The starting design is an 87-residue minibinder that lays two helices, joined by a short loop, against NuoE, a subunit of NADH-quinone oxidoreductase from Alphaproteobacteria.

Target sequence: MAARRPAKNQPAQFAWTAENLAWCEAEMKKYPAGRQASCVIPFLWRGQKQEGWISIPMMEAIARQLSMPYIRVYEVATFYSMFNLAPVGEYFVQVCGTTPCMLRGSRELNQVCERVIGEENHVSADGKFSWLEVECLGACVNAPMVQISTKADDHFYEDLTPESLEAMLARLKRGEKPKTGTQNPRRRTSDPEGEPRTLTDPALYDGSRAAPVTLPNSAPKAPAK

Starting design: GYEEELEELAEEIAFLIGSAAALRAMIAIMKADLEELKRHGDSPESVEMVRMFIKKVKRNLERVLNKIEQLIEEFIAVAIQYYKENH

Predicted complex (target, then binder):
Amino acid sequence: MAARRPAKNQPAQFAWTAENLAWCEAEMKKYPAGRQASCVIPFLWRGQKQEGWISIPMMEAIARQLSMPYIRVYEVATFYSMFNLAPVGEYFVQVCGTTPCMLRGSRELNQVCERVIGEENHVSADGKFSWLEVECLGACVNAPMVQISTKADDHFYEDLTPESLEAMLARLKRGEKPKTGTQNPRRRTSDPEGEPRTLTDPALYDGSRAAPVTLPNSAPKAPAK
Amino acid sequence: GYEEELEELAEEIAFLIGSAAALRAMIAIMKADLEELKRHGDSPESVEMVRMFIKKVKRNLERVLNKIEQLIEEFIAVAIQYYKENH
């Protein structure tokens, strides 16, 4: 089982730029003496803006600045998923590893990522990709699924197979924009920005189709779990 | 058969209901963090960051609730068909 974790390769040290150090000092003055620990979220965010990700030396420096235990800083950095504990590629692929996703084949998706992108939690040589297995994406629907993040957006890709994931990564590398949401044409996406839902299809309501909405096949499917 | 399909749907619905409860708890924690930041007159950047993350978790909650609705519709449809074929 893999959880969100810091990069294996860490810088030797961290220092604020002069501008950001001055900002830190001004931010702390907003709090009464002895209450500097309240700056932990602002400081982590500013540090990520400075370095692109949050290193262990950075968390140690912030802990010293705010007179708080390192583990407390680490807990905040892991709770807010917008904090990156490792460098991320242009496309950051997060593979859902919760139990329902594992039962439906998320481990095979990990194998595709390892083969195509490389080591988990590491940026590919061309800078295009990084990937990480996460336990909770907050919405493990239509498993197996991934969330792919860029600086501009986040998209969910659902009902994946190893083949469709590999094809998707190749398309992203070429600068193409794969269809988001479900990758199974017979299923509805859960993402509101996905494919049109049955209730929005005018052809279902104009009388050109007399048949009821098709239901799932009642015969048992081969186990995918 | 139908019984296995209904059981699988019920299990997925139950899992997603638990996921929704967890997402609501996360939102509550983040709202408490937001109030702490506001109480101390924090920078707009920090307040906005927490608000954006709350919005992201709320989107995930909406995704889960949408899927629960879809699965309940599917469960009912399968149950009706099972009843018709066994009576």

The binder's first helix runs past target P100, G138, F79 and Y80, and its loop sits by target E27 and Y31. The second helix returns across target W45 and R46, the Y80 to F83 stretch, A139 and R188. All structures and changes in binding here are predictions, not measurements. Each step edits the parent, the best design so far, and is compared with it.

Step 1 makes N60G in the second helix, which is predicted to be damaging. Binder N60 rests against target A139, whereas the glycine variant cannot be placed on the target with confidence. Glycine removes the side chain and tends to loosen helices, and either effect could be responsible.

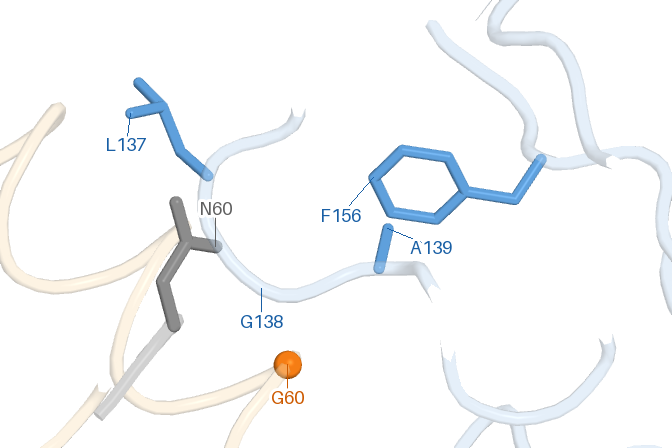
N60G near target A139 and F156, with the old side chain in gray, the new in orange and target residues in blue. Each close-up shows one of several predicted models, with close polar atoms joined by dashes; the description keeps to bonds found in a majority of the models.

Step 2, E5Q, leaves the design less likely to bind, by the model. Binder E5, early in the first helix, has no consistent partner on the target, yet the variant has no reliable pose. The contacts do not explain this, and the parent stays.

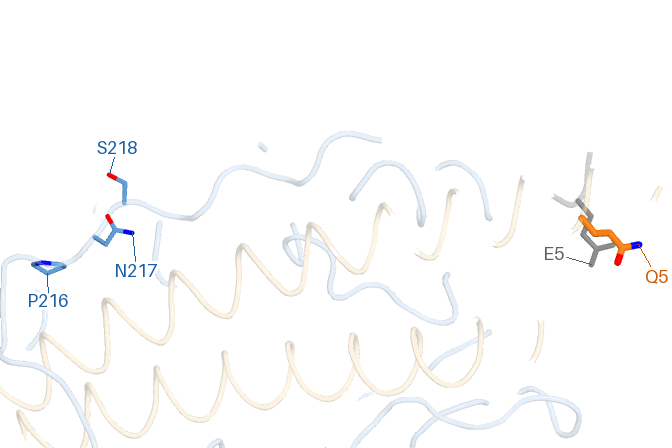
E5Q with target P216, N217 and S218.

Step 3, M26K in the first helix, is predicted to be strongly advantageous. The methionine only grazes target F79, while the lysine lies against it and hydrogen-bonds to its backbone. Lysine probably suits the site because its carbon chain can pack as its amine reaches a backbone carbonyl. Elsewhere, binder E36 and N60 pick up target S38 and F156, respectively, and binder R59 loses its salt bridge to target D191. M26K is carried forward.

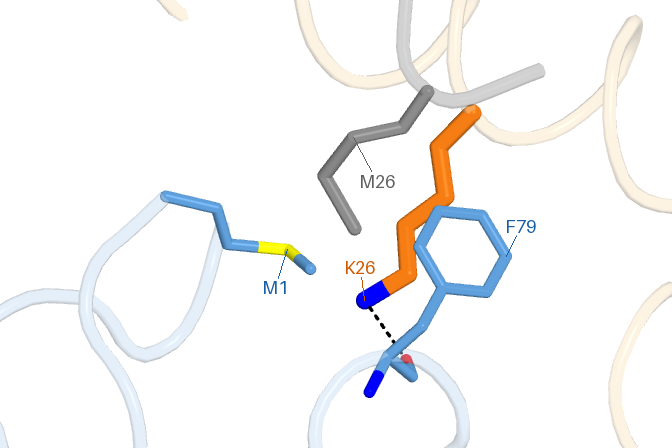
M26K with target M1 and F79.

In step 4, E12Y is predicted to be tolerated, with no real gain. Binder E12 forms a salt bridge with target R104 in the parent, and the tyrosine merely brushes target C140 and V141. That charge pair appears dispensable. The parent is unchanged.

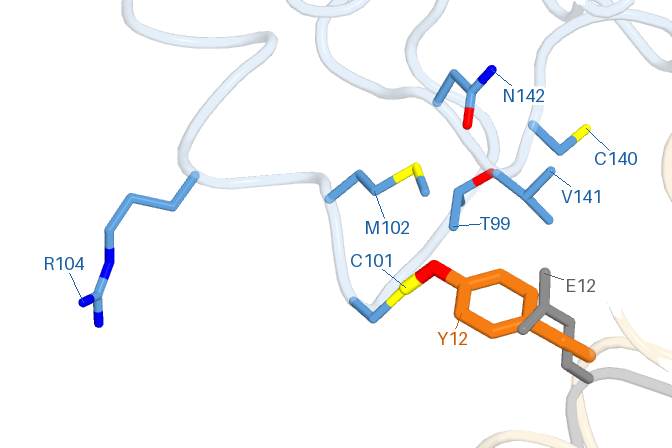
E12Y with target R104, C140 and V141.

Step 5 puts H40I at the end of the first helix and is predicted to be damaging. Isoleucine keeps the histidine's packing against target Y31 and P32 and adds target R35. Binder L37 and V50 also gain packing, but binder E36 loses a hydrogen bond to target S38. That polar loss may outweigh the extra contact. The edit is dropped.

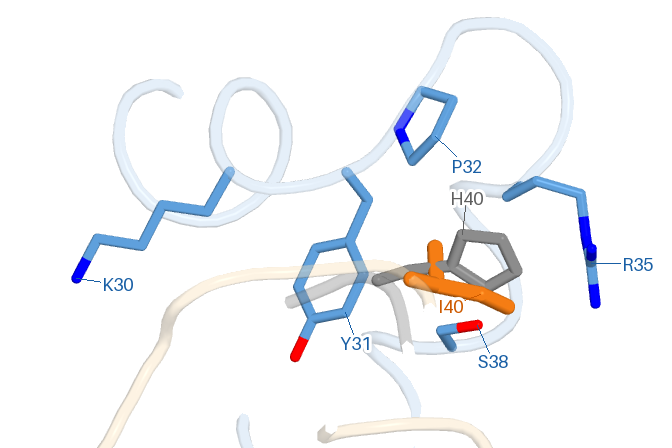
H40I with target Y31, P32, R35 and S38.

With D42S, step 6 gives a design that is more likely to bind, by the model. In the current parent, this loop aspartate has no steady hold on the target. Serine hydrogen-bonds to target Y31, and the backbone of binder S43 now bonds to target E27, though binder R63 loses a salt bridge to target E158. Removing a negative charge plausibly lets the loop settle beside the acidic target E27. This variant becomes the parent.

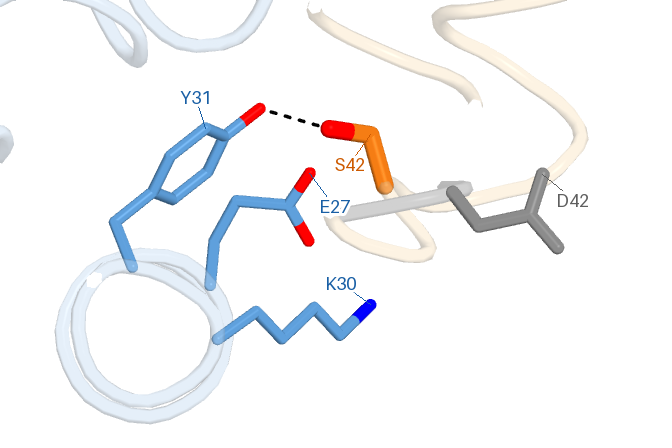
D42S with target E27, K30 and Y31, the old binder superimposed on the new pose.

Step 7, S43K, is predicted to be damaging. The backbone hydrogen bond from this position to target E27 disappears, and the lysine lies on target W23, close to the positive target K30. Binder S42 takes up a bond to target E27, but apparently this cannot offset the lost backbone bond and the likely repulsion. The binder keeps S43.

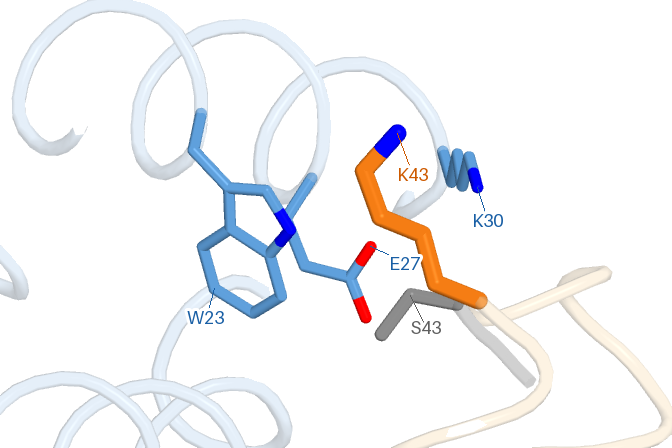
S43K with target W23, E27 and K30.

Step 8 makes F53N in the second helix, which is predicted to be advantageous. Like the phenylalanine, asparagine sits against target Y80 and M82, but it also hydrogen-bonds to the side chain of target S81 and the backbone of target S81 and M82. This target loop seems to reward a partner for its polar groups, which a phenyl ring cannot supply. Binder D33 also gains packing against target Y80, and binder R59 recovers its salt bridge to target D191. F53N joins M26K and D42S in the parent.

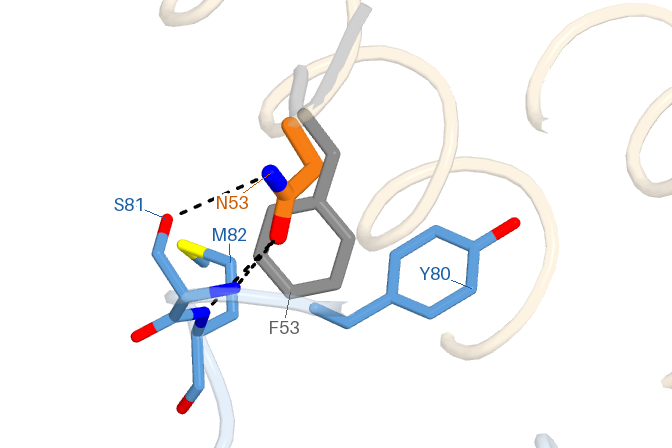
F53N with target Y80, S81 and M82.

Step 9, E5Y, is predicted to be tolerated and is not kept. Where the glutamate has no regular contact, tyrosine leans on target L215 and P216, and binder Y2 and Q81 also engage that tail. The salt bridge from binder R59 to target D191 is lost. Added contact with the tail brings no net benefit here.

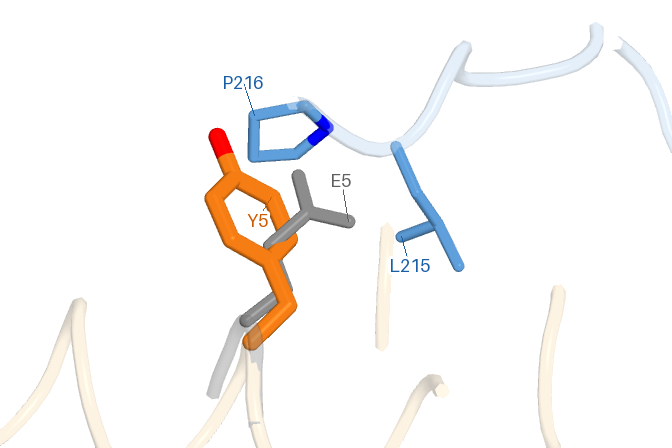
E5Y with target L215 and P216.

After L23F in step 10, the design is about as likely to bind as the parent, by the model. Both side chains rest on target G138, so the larger ring seems to fit without finding a new partner. Leucine stays.

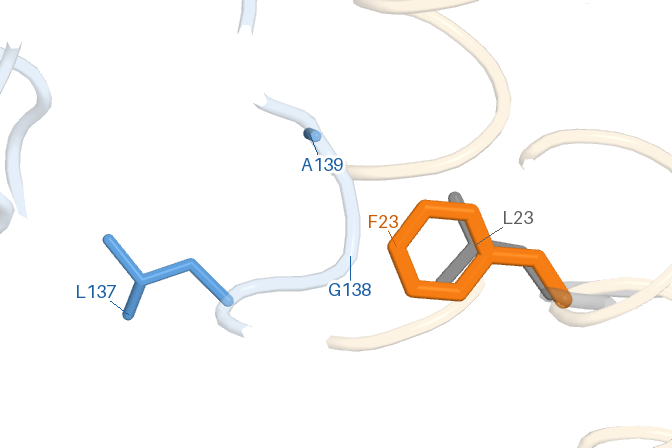
L23F with target L137, G138 and A139.

Step 11, E45V near the start of the second helix, is predicted to be damaging. The glutamate lies against target W45 and forms a salt bridge with target R46, while valine keeps only the packing. The missing charge pair is the likely cause, although binder K56 and N60 also lose packing against target M82 and F156. The edit is discarded.

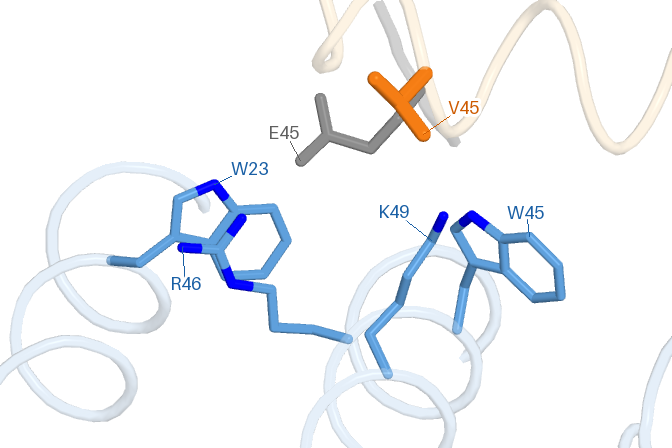
E45V with target W45 and R46.

In step 12, H87K at the binder's C-terminus is predicted to be tolerated. Neither residue makes a lasting contact with the target, which fits the lack of change, and the loss of packing between binder D33 and target Y80 has no evident cost. The parent stands.

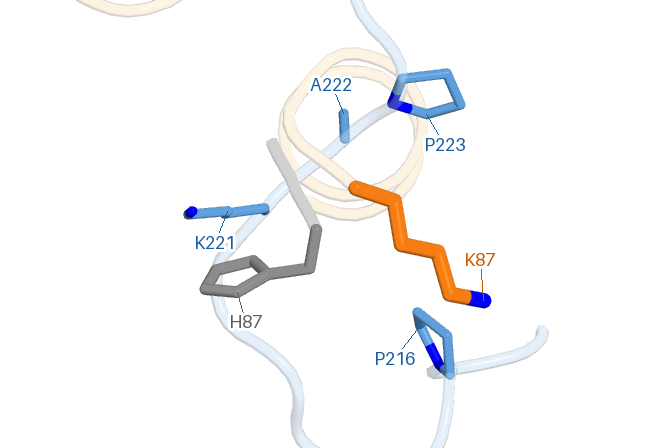
H87K with target P216, K221, A222 and P223.

Step 13, V64T, is predicted to be tolerated. Valine sits against target A139, whereas the similarly shaped but more polar threonine only skims target G138, A139 and V141. Close hydrophobic contact seems unnecessary here, but with nothing gained, valine stays.

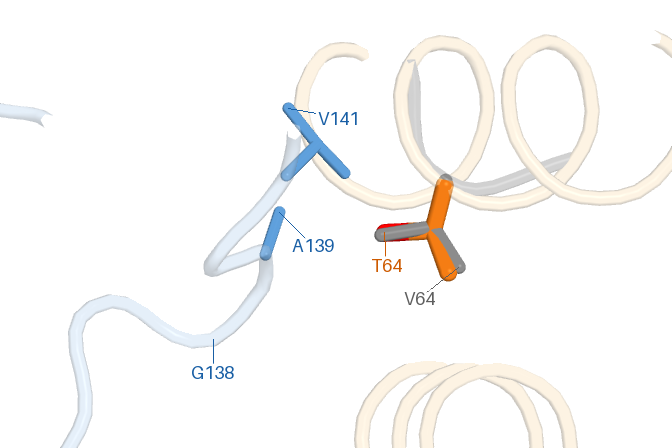
V64T with target G138, A139 and V141.

E69D, in step 14, leaves the design no more or less likely to bind, by the model. The shorter acid keeps the packing against target P196 and T198 and its side-chain hydrogen bonds to the latter. It gives up the bond to the backbone of target R197 and the one made by its own backbone. What remains is apparently enough, but the edit is not adopted.

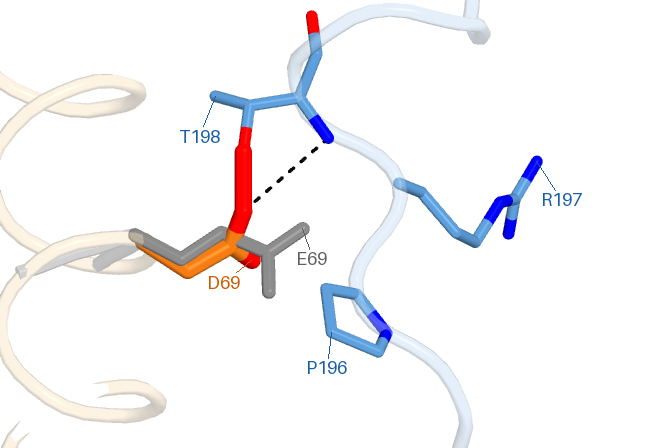
E69D with target P196, R197 and T198.

Step 15, N53E, is predicted to be tolerated. Glutamate reproduces the asparagine's hydrogen bonds to target S81 and M82 and still lies against target Y80, while neighbouring binder K56 shifts from target M82 toward S81 and D154. This supports the idea that hydrogen bonding matters more at binder position 53 than charge or exact length. The parent keeps asparagine.

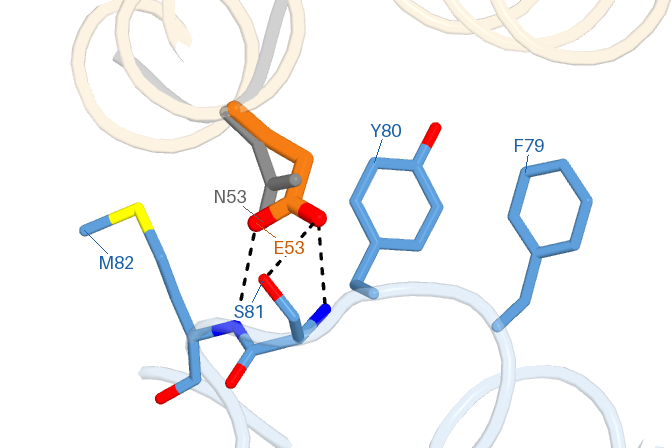
N53E with target Y80, S81 and M82.

In step 16, A77N late in the second helix is predicted to be tolerated. Alanine has no consistent target contact, and asparagine scarcely reaches target V213. The position looks peripheral, and the parent is retained.

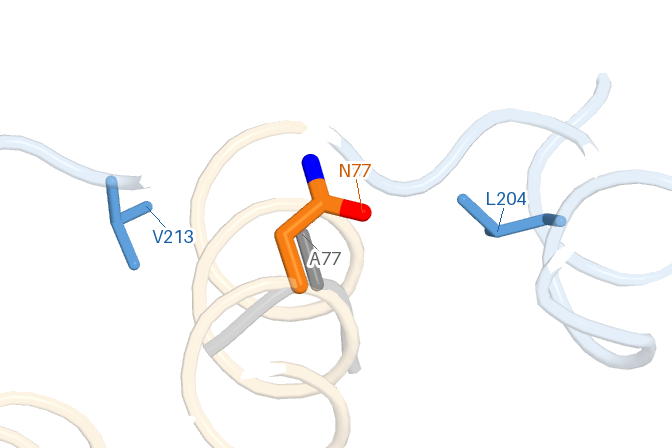
A77N with target L204 and V213.

Step 17, E45L, makes the design less likely to bind, by the model. Leucine cannot pair with target R46 as the glutamate does, and it only grazes target W45. Binder R59 also loses its salt bridge to target D191. A longer hydrophobic side chain than valine still seems no substitute for the acid, so the edit is dropped.

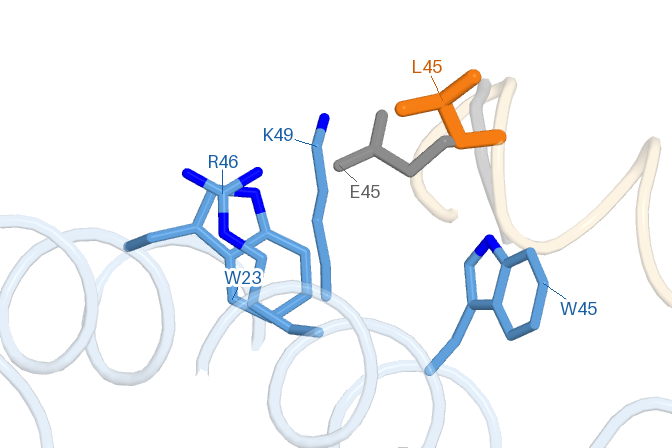
E45L with target W45 and R46.

Step 18, E45F, is predicted to be damaging and is not kept. The ring makes only glancing contact with target W45, and the salt bridge to target R46 is gone. Further along, binder N53 loses its bond to the backbone of target M82, and binder R59 its pairing with target D191. Valine, leucine and phenylalanine all forfeit the bridge to target R46, making it the simplest explanation for their shared outcome.

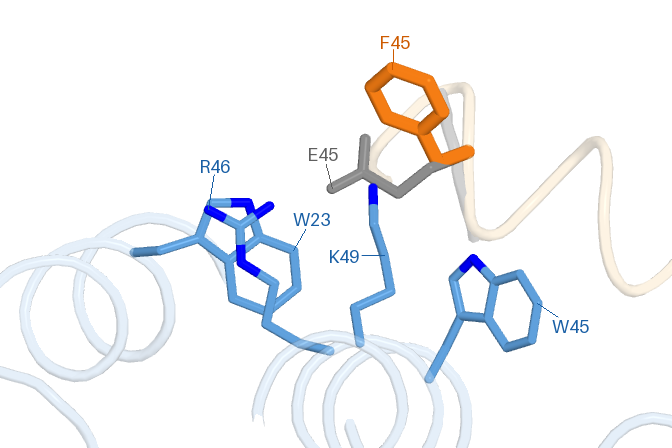
E45F with target W45 and R46.

The best design overall is the one from step 8, carrying M26K, D42S and F53N. By the model, it is far more likely to bind than the start, and its interface is predicted with confidence.

Final design: GYEEELEELAEEIAFLIGSAAALRAKIAIMKADLEELKRHGSSPESVEMVRMNIKKVKRNLERVLNKIEQLIEEFIAVAIQYYKENH

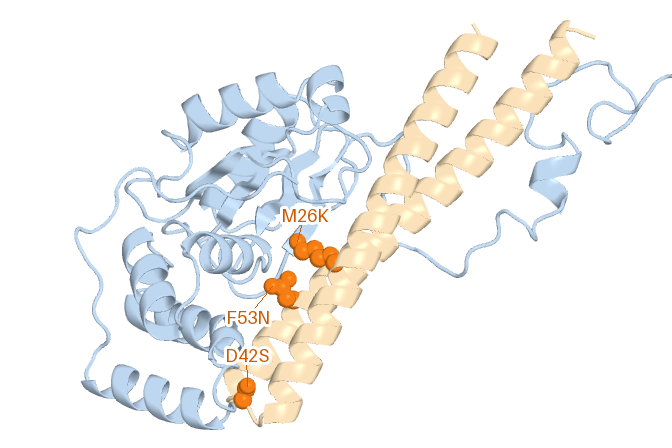
The whole final complex, with the target in pale blue, the binder in pale orange and the side chains that differ from the start as orange spheres.

Against this target, the predictions favor well-placed polar groups over added bulk. They favor lysine at binder position 26 to reach the backbone of target F79, a small neutral hydroxyl at binder 42 for target Y31, asparagine or glutamate at binder 53 for target S81 and M82, and glutamate at binder 45 for target R46. Around these, binder I29, M30 and M49 cover the target's aromatic residues and binder R63 and E73 form salt bridges, though no edit tests them. Binder H40, S43 and N60 look worth keeping, on one substitution each. The predictions disfavor hydrophobic residues at binder 45, lysine at binder 43 beside target K30, isoleucine at binder 40, glycine at binder 60 and, for no clear reason, glutamine at binder 5.